Mutating a minibinder against the ATP synthase epsilon chain

Target, the ATP synthase epsilon chain from Fusobacteriota or possibly one domain of it: MTNFNLEIVTPQKVILKEEATMVIARTIVGDIGILANHAPLVTELALGEMKIKHGDKEKDFFISGGFLEISKDKVLILADKAINAKDIDIEKEKEEKELYEAKLKKLSEDREIATTQQALKESLKKIELGSRRY

Starting binder: MEKEGELRIRRITMKAPEEALRKVAEELEKLKNAKYPDAVIYEDGELLVITVPRRELAPFIRVIIRVVKERAERLEEEQ

Backbone model:
């Protein structure tokens, strides 16, 4: 299998730097499977899961607020939030979910509603990813 | 008169510590001034907002990724 370099960073730190054989990501225009020698691409990532494969090993990440650049033999991911699914604190995310749901019942301003809905979507996705068995 | 819809403006946002956003914003202003004068870039605390025509978005994303990656790597080396 042919490898490429994958890097995931946030504004605060480097999350991951390793070789991969495949990355499956959700973009704003649909899901994409990235292999070595993929054509150059720059796009915005959608909220969701990113799967990283290296041979028969697999990692799953929650990604929010992301951008993707494919160039040469390197794939770069910038995300506001990136967390390995196995590191998600499910109990905390369930508490956050309940708080956002309660907040939405009381909000009347469109901007606060949109922000809170986004936070709820993030918590729901984290619960889903953190609860999976591999 | 839906020509503005055809040129579709993209609003993208990035959340980061203010000092990181300031560096990103500086580099994006250079790109705006050099090639993309219609871009609008502003900071509000830990939020950076970029509004550009969709076809011009890729160069801005590349700069964002480059600057943030370089900063994150420098911070890791300082540990």
């Amino acid at each position: 299998m042919t490898n490429f370099n994958l890097e995931i960073v946030t504004p605060q730190k480097v999350i991951l730097k390793e070789e991969a054989t495949m990355v499956i990501a959700r973009t704003i225009v649909g899901d994409i499977g990235i292999l070595a020698n993929h054509a150059p691409l720059v796009t915005e990532l959608a909220l969701g899961e990113m799967k990283i494969k290296h041979g028969d090993k697999e990692k799953d990440f929650f990604i929010s607020g992301g951008f993707l650049e494919i160039s040469k033999d390197k794939v770069l991911i910038l995300a506001d939030k990136a967390i390995n699914a196995k590191d998600i604190d499910i109990e905390k995310e369930k508490e956050e979910k309940e708080l956002y749901e309660a907040k939405l019942k009381k909000l009347s301003e469109d901007r606060e509603i949109a922000t809170t809905q986004q936070a709820l979507k993030e918590s729901l996705k984290k619960i889903e990813l953190g609860s999976r068995r591999y | 008169m839906e020509k503005e819809g055809e040129l579709r403006i993209r609003r993208i946002t990035m959340k980061a510590p203010e000092e990181a956003l300031r560096k990103v914003a500086e580099e994006l202003e250079k790109l705006k001034n050099a090639k993309y004068p219609d871009a609008v870039i502003y900071e509000d605390g830990e939020l950076l907002v970029i509004t550009v025509p969709r076809r011009e978005l890729a160069p801005f994303i590349r700069v964002i990724i480059r600057v943030v990656k370089e900063r994150a790597e420098r911070l890791e080396e300082e540990q």

All structures and all effects of sequence changes were computed rather than measured.

Round 1. The starting binder served as the template, the best design so far. Modeling suggested that, upon mutating T to F at position 13, I to H at 61, R to Y at 62 and L to T at 75, it lost much of its affinity. The variant could not be placed reliably on the target. In the template, I61 on the second helix lay against the target's V42 and F67, and R62 formed a salt bridge with the target's E69. Making the first more polar and the second neutral may have harmed both contacts, though the four mutations could not be separated.

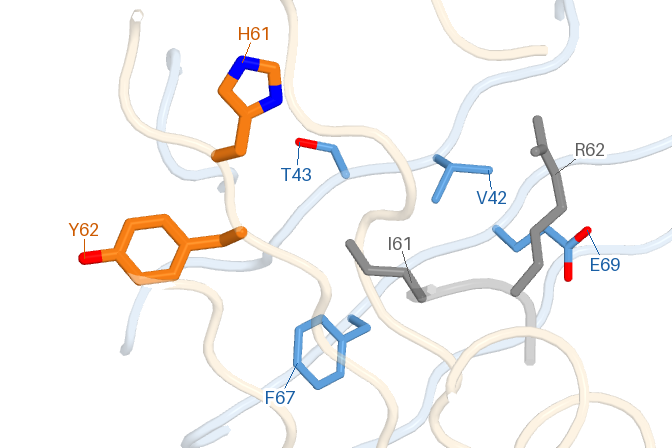
R to Y at 62 and I to H at 61, laid onto the template's pose near target V42, F67 and E69, with old side chains gray, new ones orange and target residues blue. In every panel, a dashed line is a polar contact in that particular model; the discussion ignores those that don't recur across predictions.

Round 2. A variant with A to F at position 58, I to F at 65, V to A at 68 and R to K at 71 was predicted to associate far less readily than the template. No dependable complex emerged. The binder's A58, I65 and V68 had covered a hydrophobic stretch of the target's strands made of V42, F67, L76 and L78. Two rigid rings may have crowded that surface while alanine left a gap.

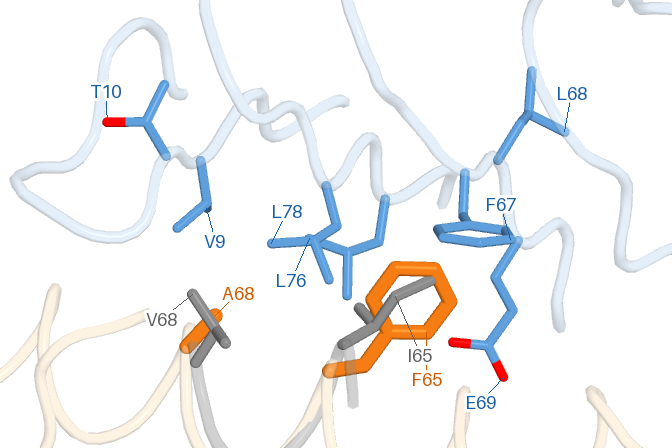
I to F at 65 and V to A at 68, near target F67, L76 and L78.

Round 3. Introduced together, M to R at position 14, V to A at 68, R to Y at 71 and E to A at 76 gave a severely compromised predicted affinity. The binding geometry was again uncertain. Binder V68 had rested on the target's L78, and binder R71 had hydrogen-bonded to the backbone of the target's P11. Shrinking the valine, or placing a charge at 14 beside that proline, could have contributed.

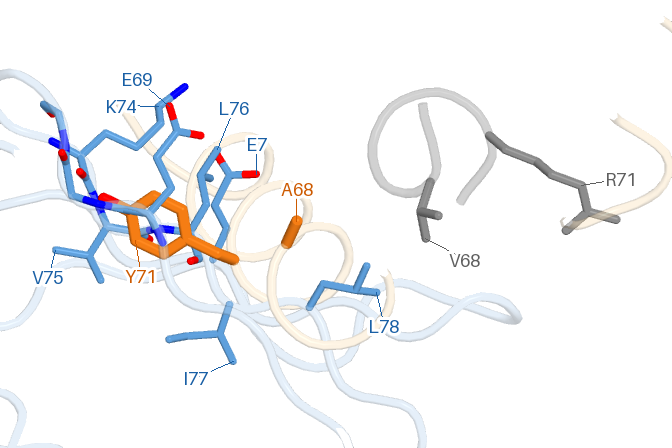
V to A at 68 and R to Y at 71, laid onto the template's pose, with target residues including L76, I77 and L78.

Round 4. Under R to K at position 62, I to V at 65, R to K at 71 and E to V at 76, modeled binding was far worse, with no trustworthy pose. The first three mutations were chemically conservative, but each shortened a side chain that met the target. Valine perhaps could not span the target's F67, L76 and L78 as I65 had, and lysine offered fewer hydrogen bonds than arginine.

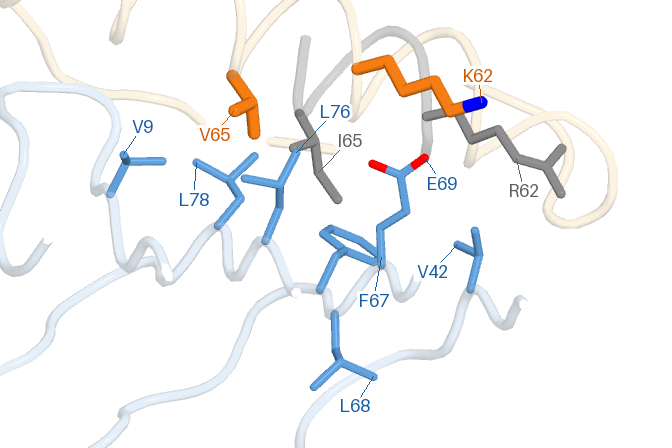
I to V at 65 and R to K at 62, near target V42, F67, E69 and L76.

Round 5. Changing I to F at position 64 seemed to hurt predicted binding. The isoleucine had only grazed the target's L78, whereas the ring lay against both F67 and L78, and binder L7 also reached F67. However, the binder lost the salt bridge from R10 to target E44, along with the contacts of I12 with F67 and A16 with P11. In this template, the ring apparently fitted at its neighbors' expense.

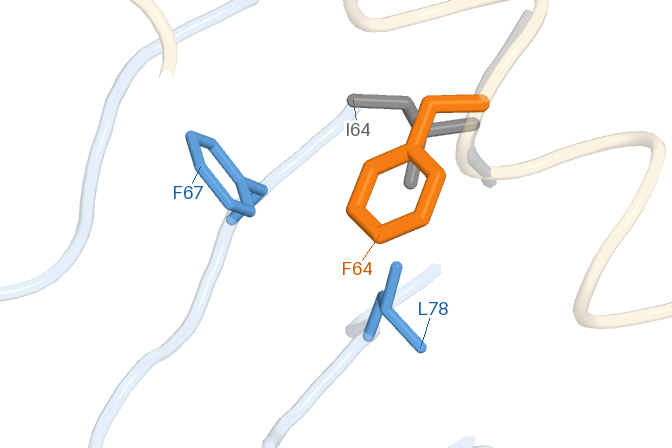
I to F at 64, beside target F67 and L78.

Round 6. With T swapped for M at position 13, the binder was expected to bind much like the template. This threonine on the first strand had merely brushed the target's F67, and methionine made no lasting contact, so little seemed to be at stake. The template stayed.

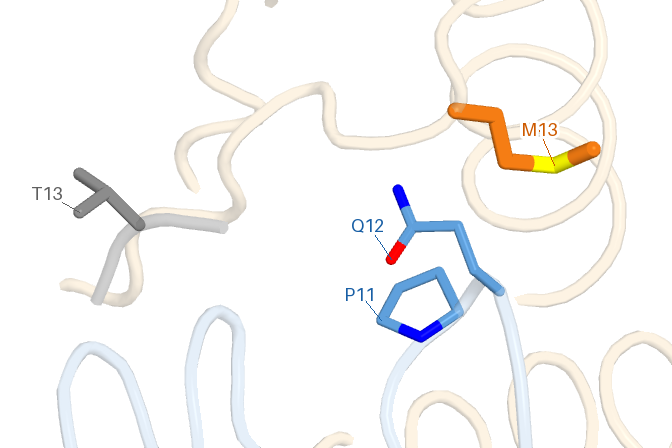
T to M at 13, with the old binder laid onto the new pose, and target P11 and Q12.

Round 7. Modeling suggested that, upon mutating M to L at position 14 and R to K at 54, the binder retained its affinity. Leucine kept methionine's faint contacts with the target's P11 and D80 and added an equally faint one with L78. Position 54 stayed clear of the target. Neither mutation was carried forward from this round.

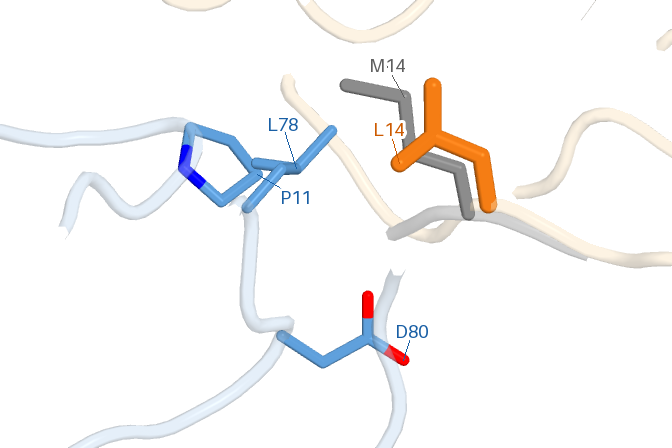
M to L at 14, near target P11, L78 and D80.

Round 8. The variant with T to K at position 13 and A to L at 58 was predicted to associate far less readily than the template, and it had no reliable pose. Binder A58 had sat against the target's V42, so leucine may have been too large, as phenylalanine may have been in round 2. Position 13 had tolerated methionine, but harm from a new charge there could not be excluded.

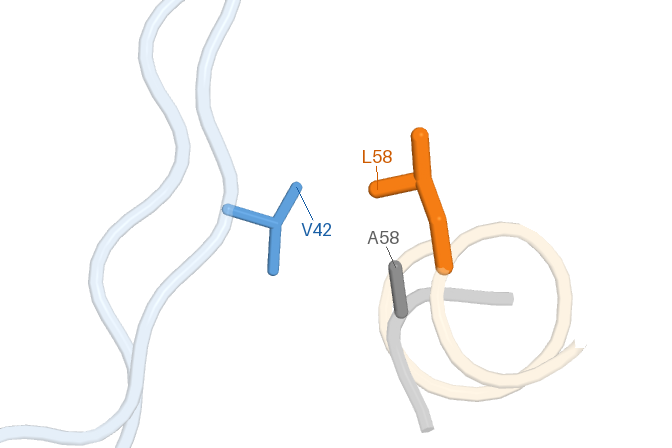
A to L at 58, beside target V42.

Round 9. Introduced into the binder, M to L at position 14 and L to R at 47 gave an improved predicted affinity, and this variant became the template. L14 made the same light contacts as in round 7, which hinted that R47 made the difference. Yet this third-strand position, previously out of contact, now put a positive charge near the target's R111, which would normally repel. The contacts did not explain the gain.

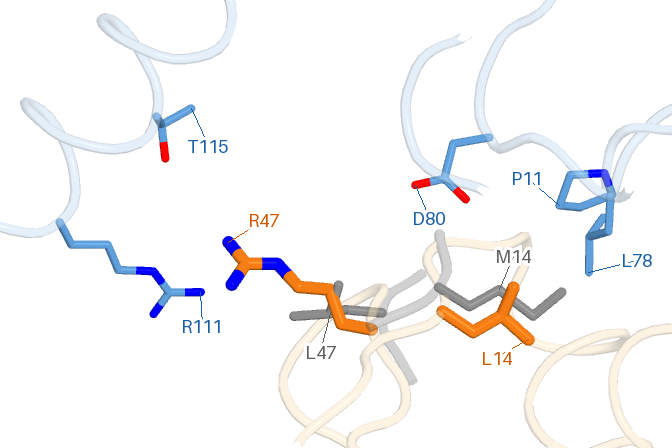
M to L at 14 and L to R at 47, with target P11, L78, D80 and R111.

Round 10. Under R to Q at position 71, modeled binding was essentially unaffected, and the template stayed. The hydrogen bond to the backbone of target P11 disappeared. Meanwhile, binder P17 settled against P11, and binder E76 hydrogen-bonded to the backbone of target V14. These contacts may have compensated, leaving the arginine replaceable.

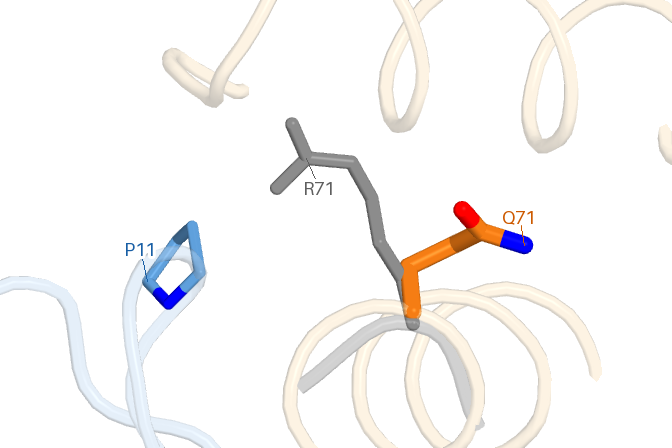
R to Q at 71, near target P11.

Round 11. Changing T to M at position 13 and A to I at 20 seemed to hurt predicted binding. Isoleucine gave the binder's first helix a contact with the target's P11, but binder R71 lost its hydrogen bond to that residue. Because M13 had been neutral on the earlier template, the bulk of I20 was the likelier cause. Round 10 argued against blaming the lost bond alone.

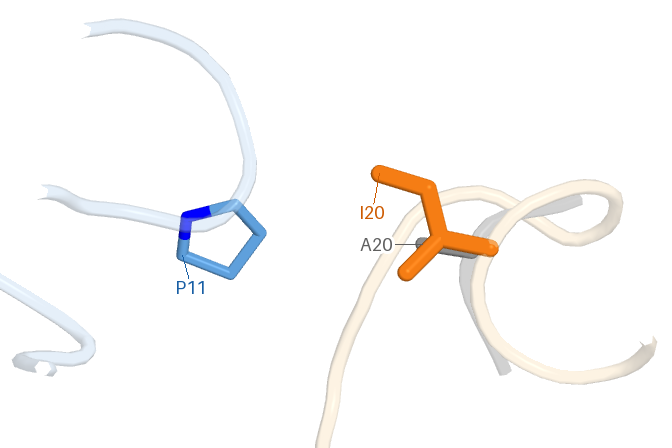
A to I at 20, beside target P11.

Round 12. Swapping V for A at position 63 produced a stronger binder in the prediction, and it became the template. Neither side chain at this second-helix position engaged the target. Instead, binder L14 now sat firmly against the target's P11 and L78, and binder K15 formed a backbone hydrogen bond with D80. The smaller residue may have let the binder's first strand settle closer to the target.

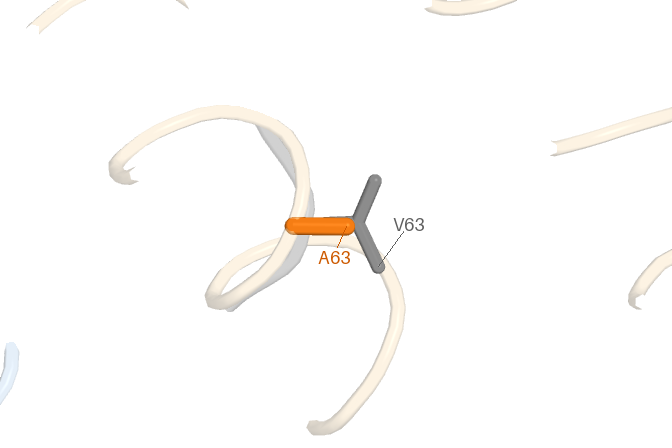
V to A at 63, with no target residue close enough to be drawn.

Round 13. Modeling suggested that, upon mutating I to L at position 12, A to V at 20, I to F at 64 and I to M at 65, the binder gained affinity. All four entered the template. L12 kept the contact with target F67, and V20 extended from target P11, which alanine by then touched, to Q12. F64 lay against F67 and L78, while the flexible M65 added the target's L68 and E69 to its existing partners F67, L76 and L78. Binder E73 lost its packing with target K17 but kept their salt bridge. Fuller hydrophobic coverage plausibly helped, though no mutation was isolated. F64 had been unfavorable in round 5, so its value probably depended on its surroundings.

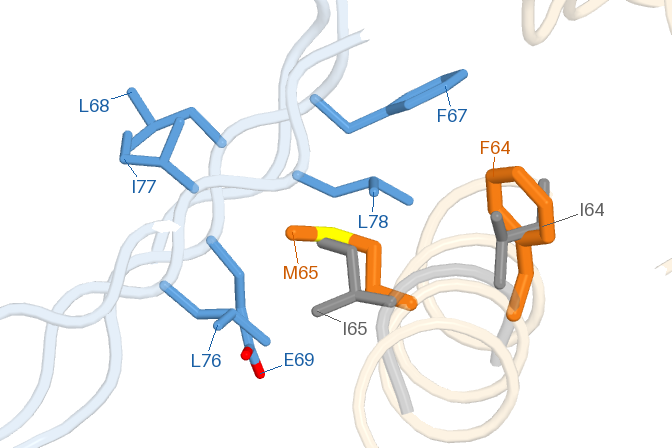
I to M at 65 and I to F at 64, against target F67, L68, E69, L76 and L78.

Round 14. The variant with R to Y at position 62 and E to D at 73 was predicted to associate far less readily than the template. Tyrosine still lay against the target's V42 and E69 but could not form the salt bridge, whereas D73 kept its pairing with target K17. Binder K69 also left target V9, which binder A72 now touched, and came near the like-charged K17. The missing bridge was the likeliest cause, although the shorter aspartate may have contributed.

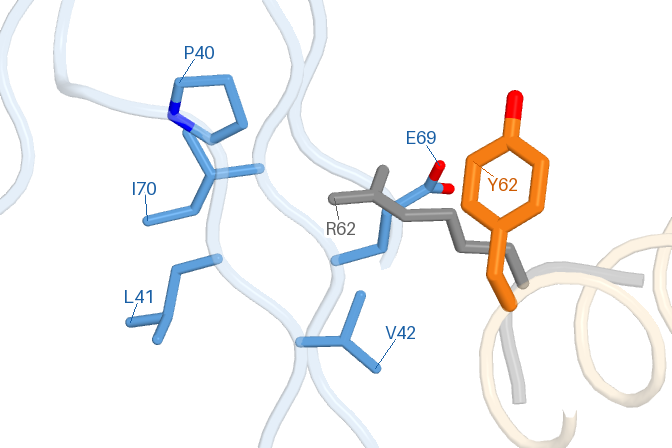
R to Y at 62, near target V42 and E69.

Round 15. Introduced into the binder, K to Y at position 69 left predicted affinity conserved, and the template stayed. Lysine had formed a salt bridge with the target's E7 but also sat near its positive K74. Tyrosine hydrogen-bonded to E7 and still covered V9 and L76, while binder M65 additionally reached target I77. Losing both an attraction and a repulsion may have balanced out.

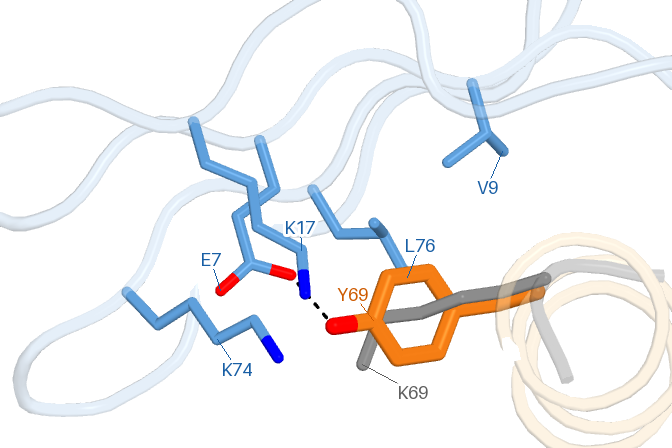
K to Y at 69, among target E7, V9, K74 and L76.

Round 16. Under K to R at position 15 and A to S at 58, modeled binding was about the same, and neither mutation was kept. Position 15 bonded to the target's D80 through a backbone hydrogen bond, which survived the exchange along with their packing. Serine, nearly as small as alanine, skimmed the target's V42 just as A58 did in this template.

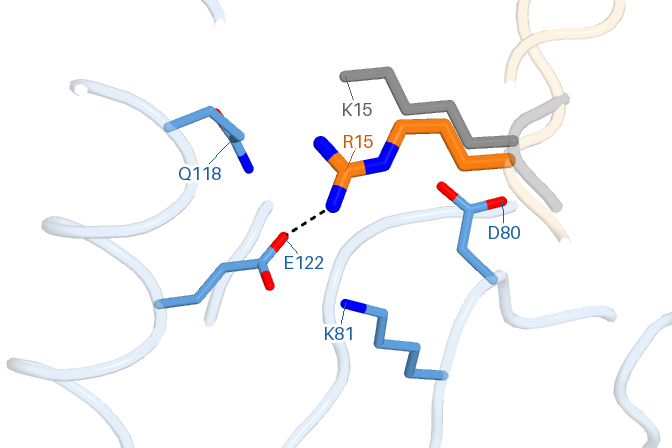
K to R at 15, near target D80 and K81.

Round 17. Changing V to Y at position 20 and R to H at 62 seemed to hurt predicted binding. Histidine still touched the target's V42 and E69, but a hydrogen bond replaced the salt bridge. Tyrosine kept the contacts with target P11 and Q12, while binder R71 lost its bond to P11, as it had with I20. Either the weaker pairing at 62 or the bulk at 20 could have been responsible.

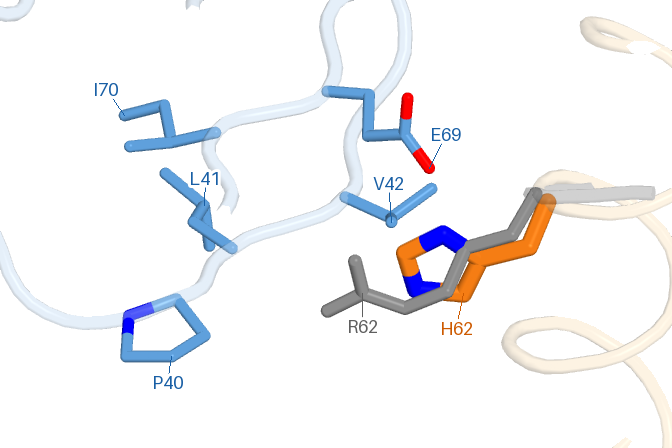
R to H at 62, near target V42 and E69.

Round 18. With R swapped for Y at position 11, R for E at 62, R for K at 71 and E for R at 76, the binder ended up far weaker in the prediction. No reliable complex was found. Binder R11 and E76 had only fleetingly touched the target's E44 and V14. Glutamate at 62, however, put a negative charge where arginine had paired with the target's E69, making repulsion a plausible but unisolated cause.

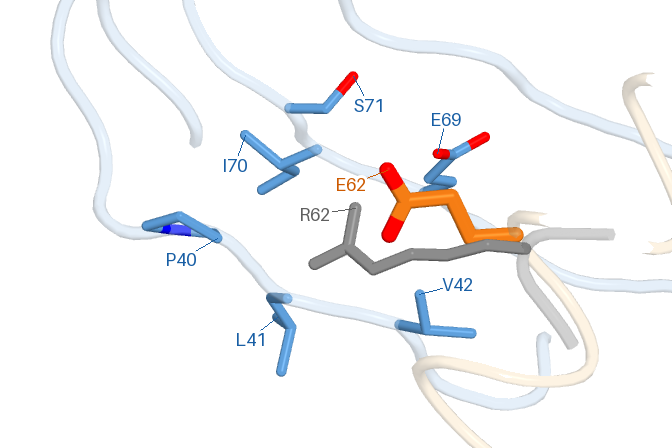
R to E at 62, near target V42 and E69.

The best design overall came from round 13, with a confidently modeled interface and far better predicted binding than the start. It carried L12, L14, V20, R47, A63, F64 and M65.

Final binder: MEKEGELRIRRLTLKAPEEVLRKVAEELEKLKNAKYPDAVIYEDGERLVITVPRRELAPFIRAFMRVVKERAERLEEEQ

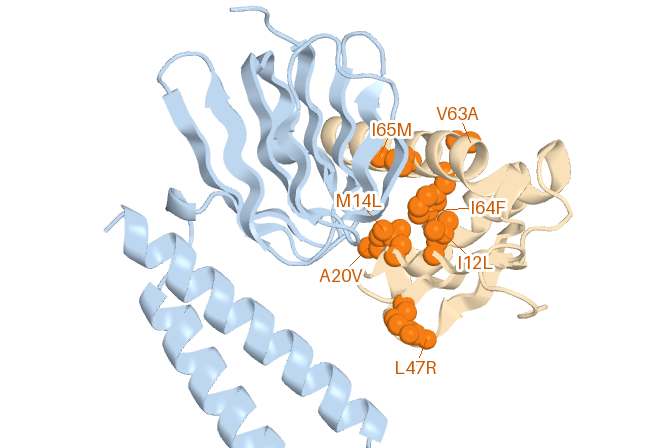
The final complex, with the target pale blue, the binder pale orange and side chains that differ from the start as orange spheres.

The predictions favored hydrophobic coverage of the target's V42, F67, L76 and L78 by binder I61, F64, M65 and V68, assisted by L12 and L14. F64 and M65 succeeded only as part of a combination. Around the target's P11 and Q12, the favored design used binder A16, P17 and a modest valine at 20, with a backbone hydrogen bond from 15 to target D80. Alanine at 63 helped without touching the target.

Among charged contacts, the predictions most consistently favored arginine at 62, facing the target's E69. Every variant replacing it fared worse, although each carried other mutations. The final binder also paired R66 with target E69, K69 with E7, E73 with K17 and D44 with R111. Position 69 tolerated tyrosine, and 71 tolerated glutamine. The modeled losses, mostly from combined mutations, argued for avoiding large residues at 58, anything bigger than valine at 20, histidine at 61, valine or phenylalanine at 65, alanine at 68 and especially a negative charge opposite the target's E69.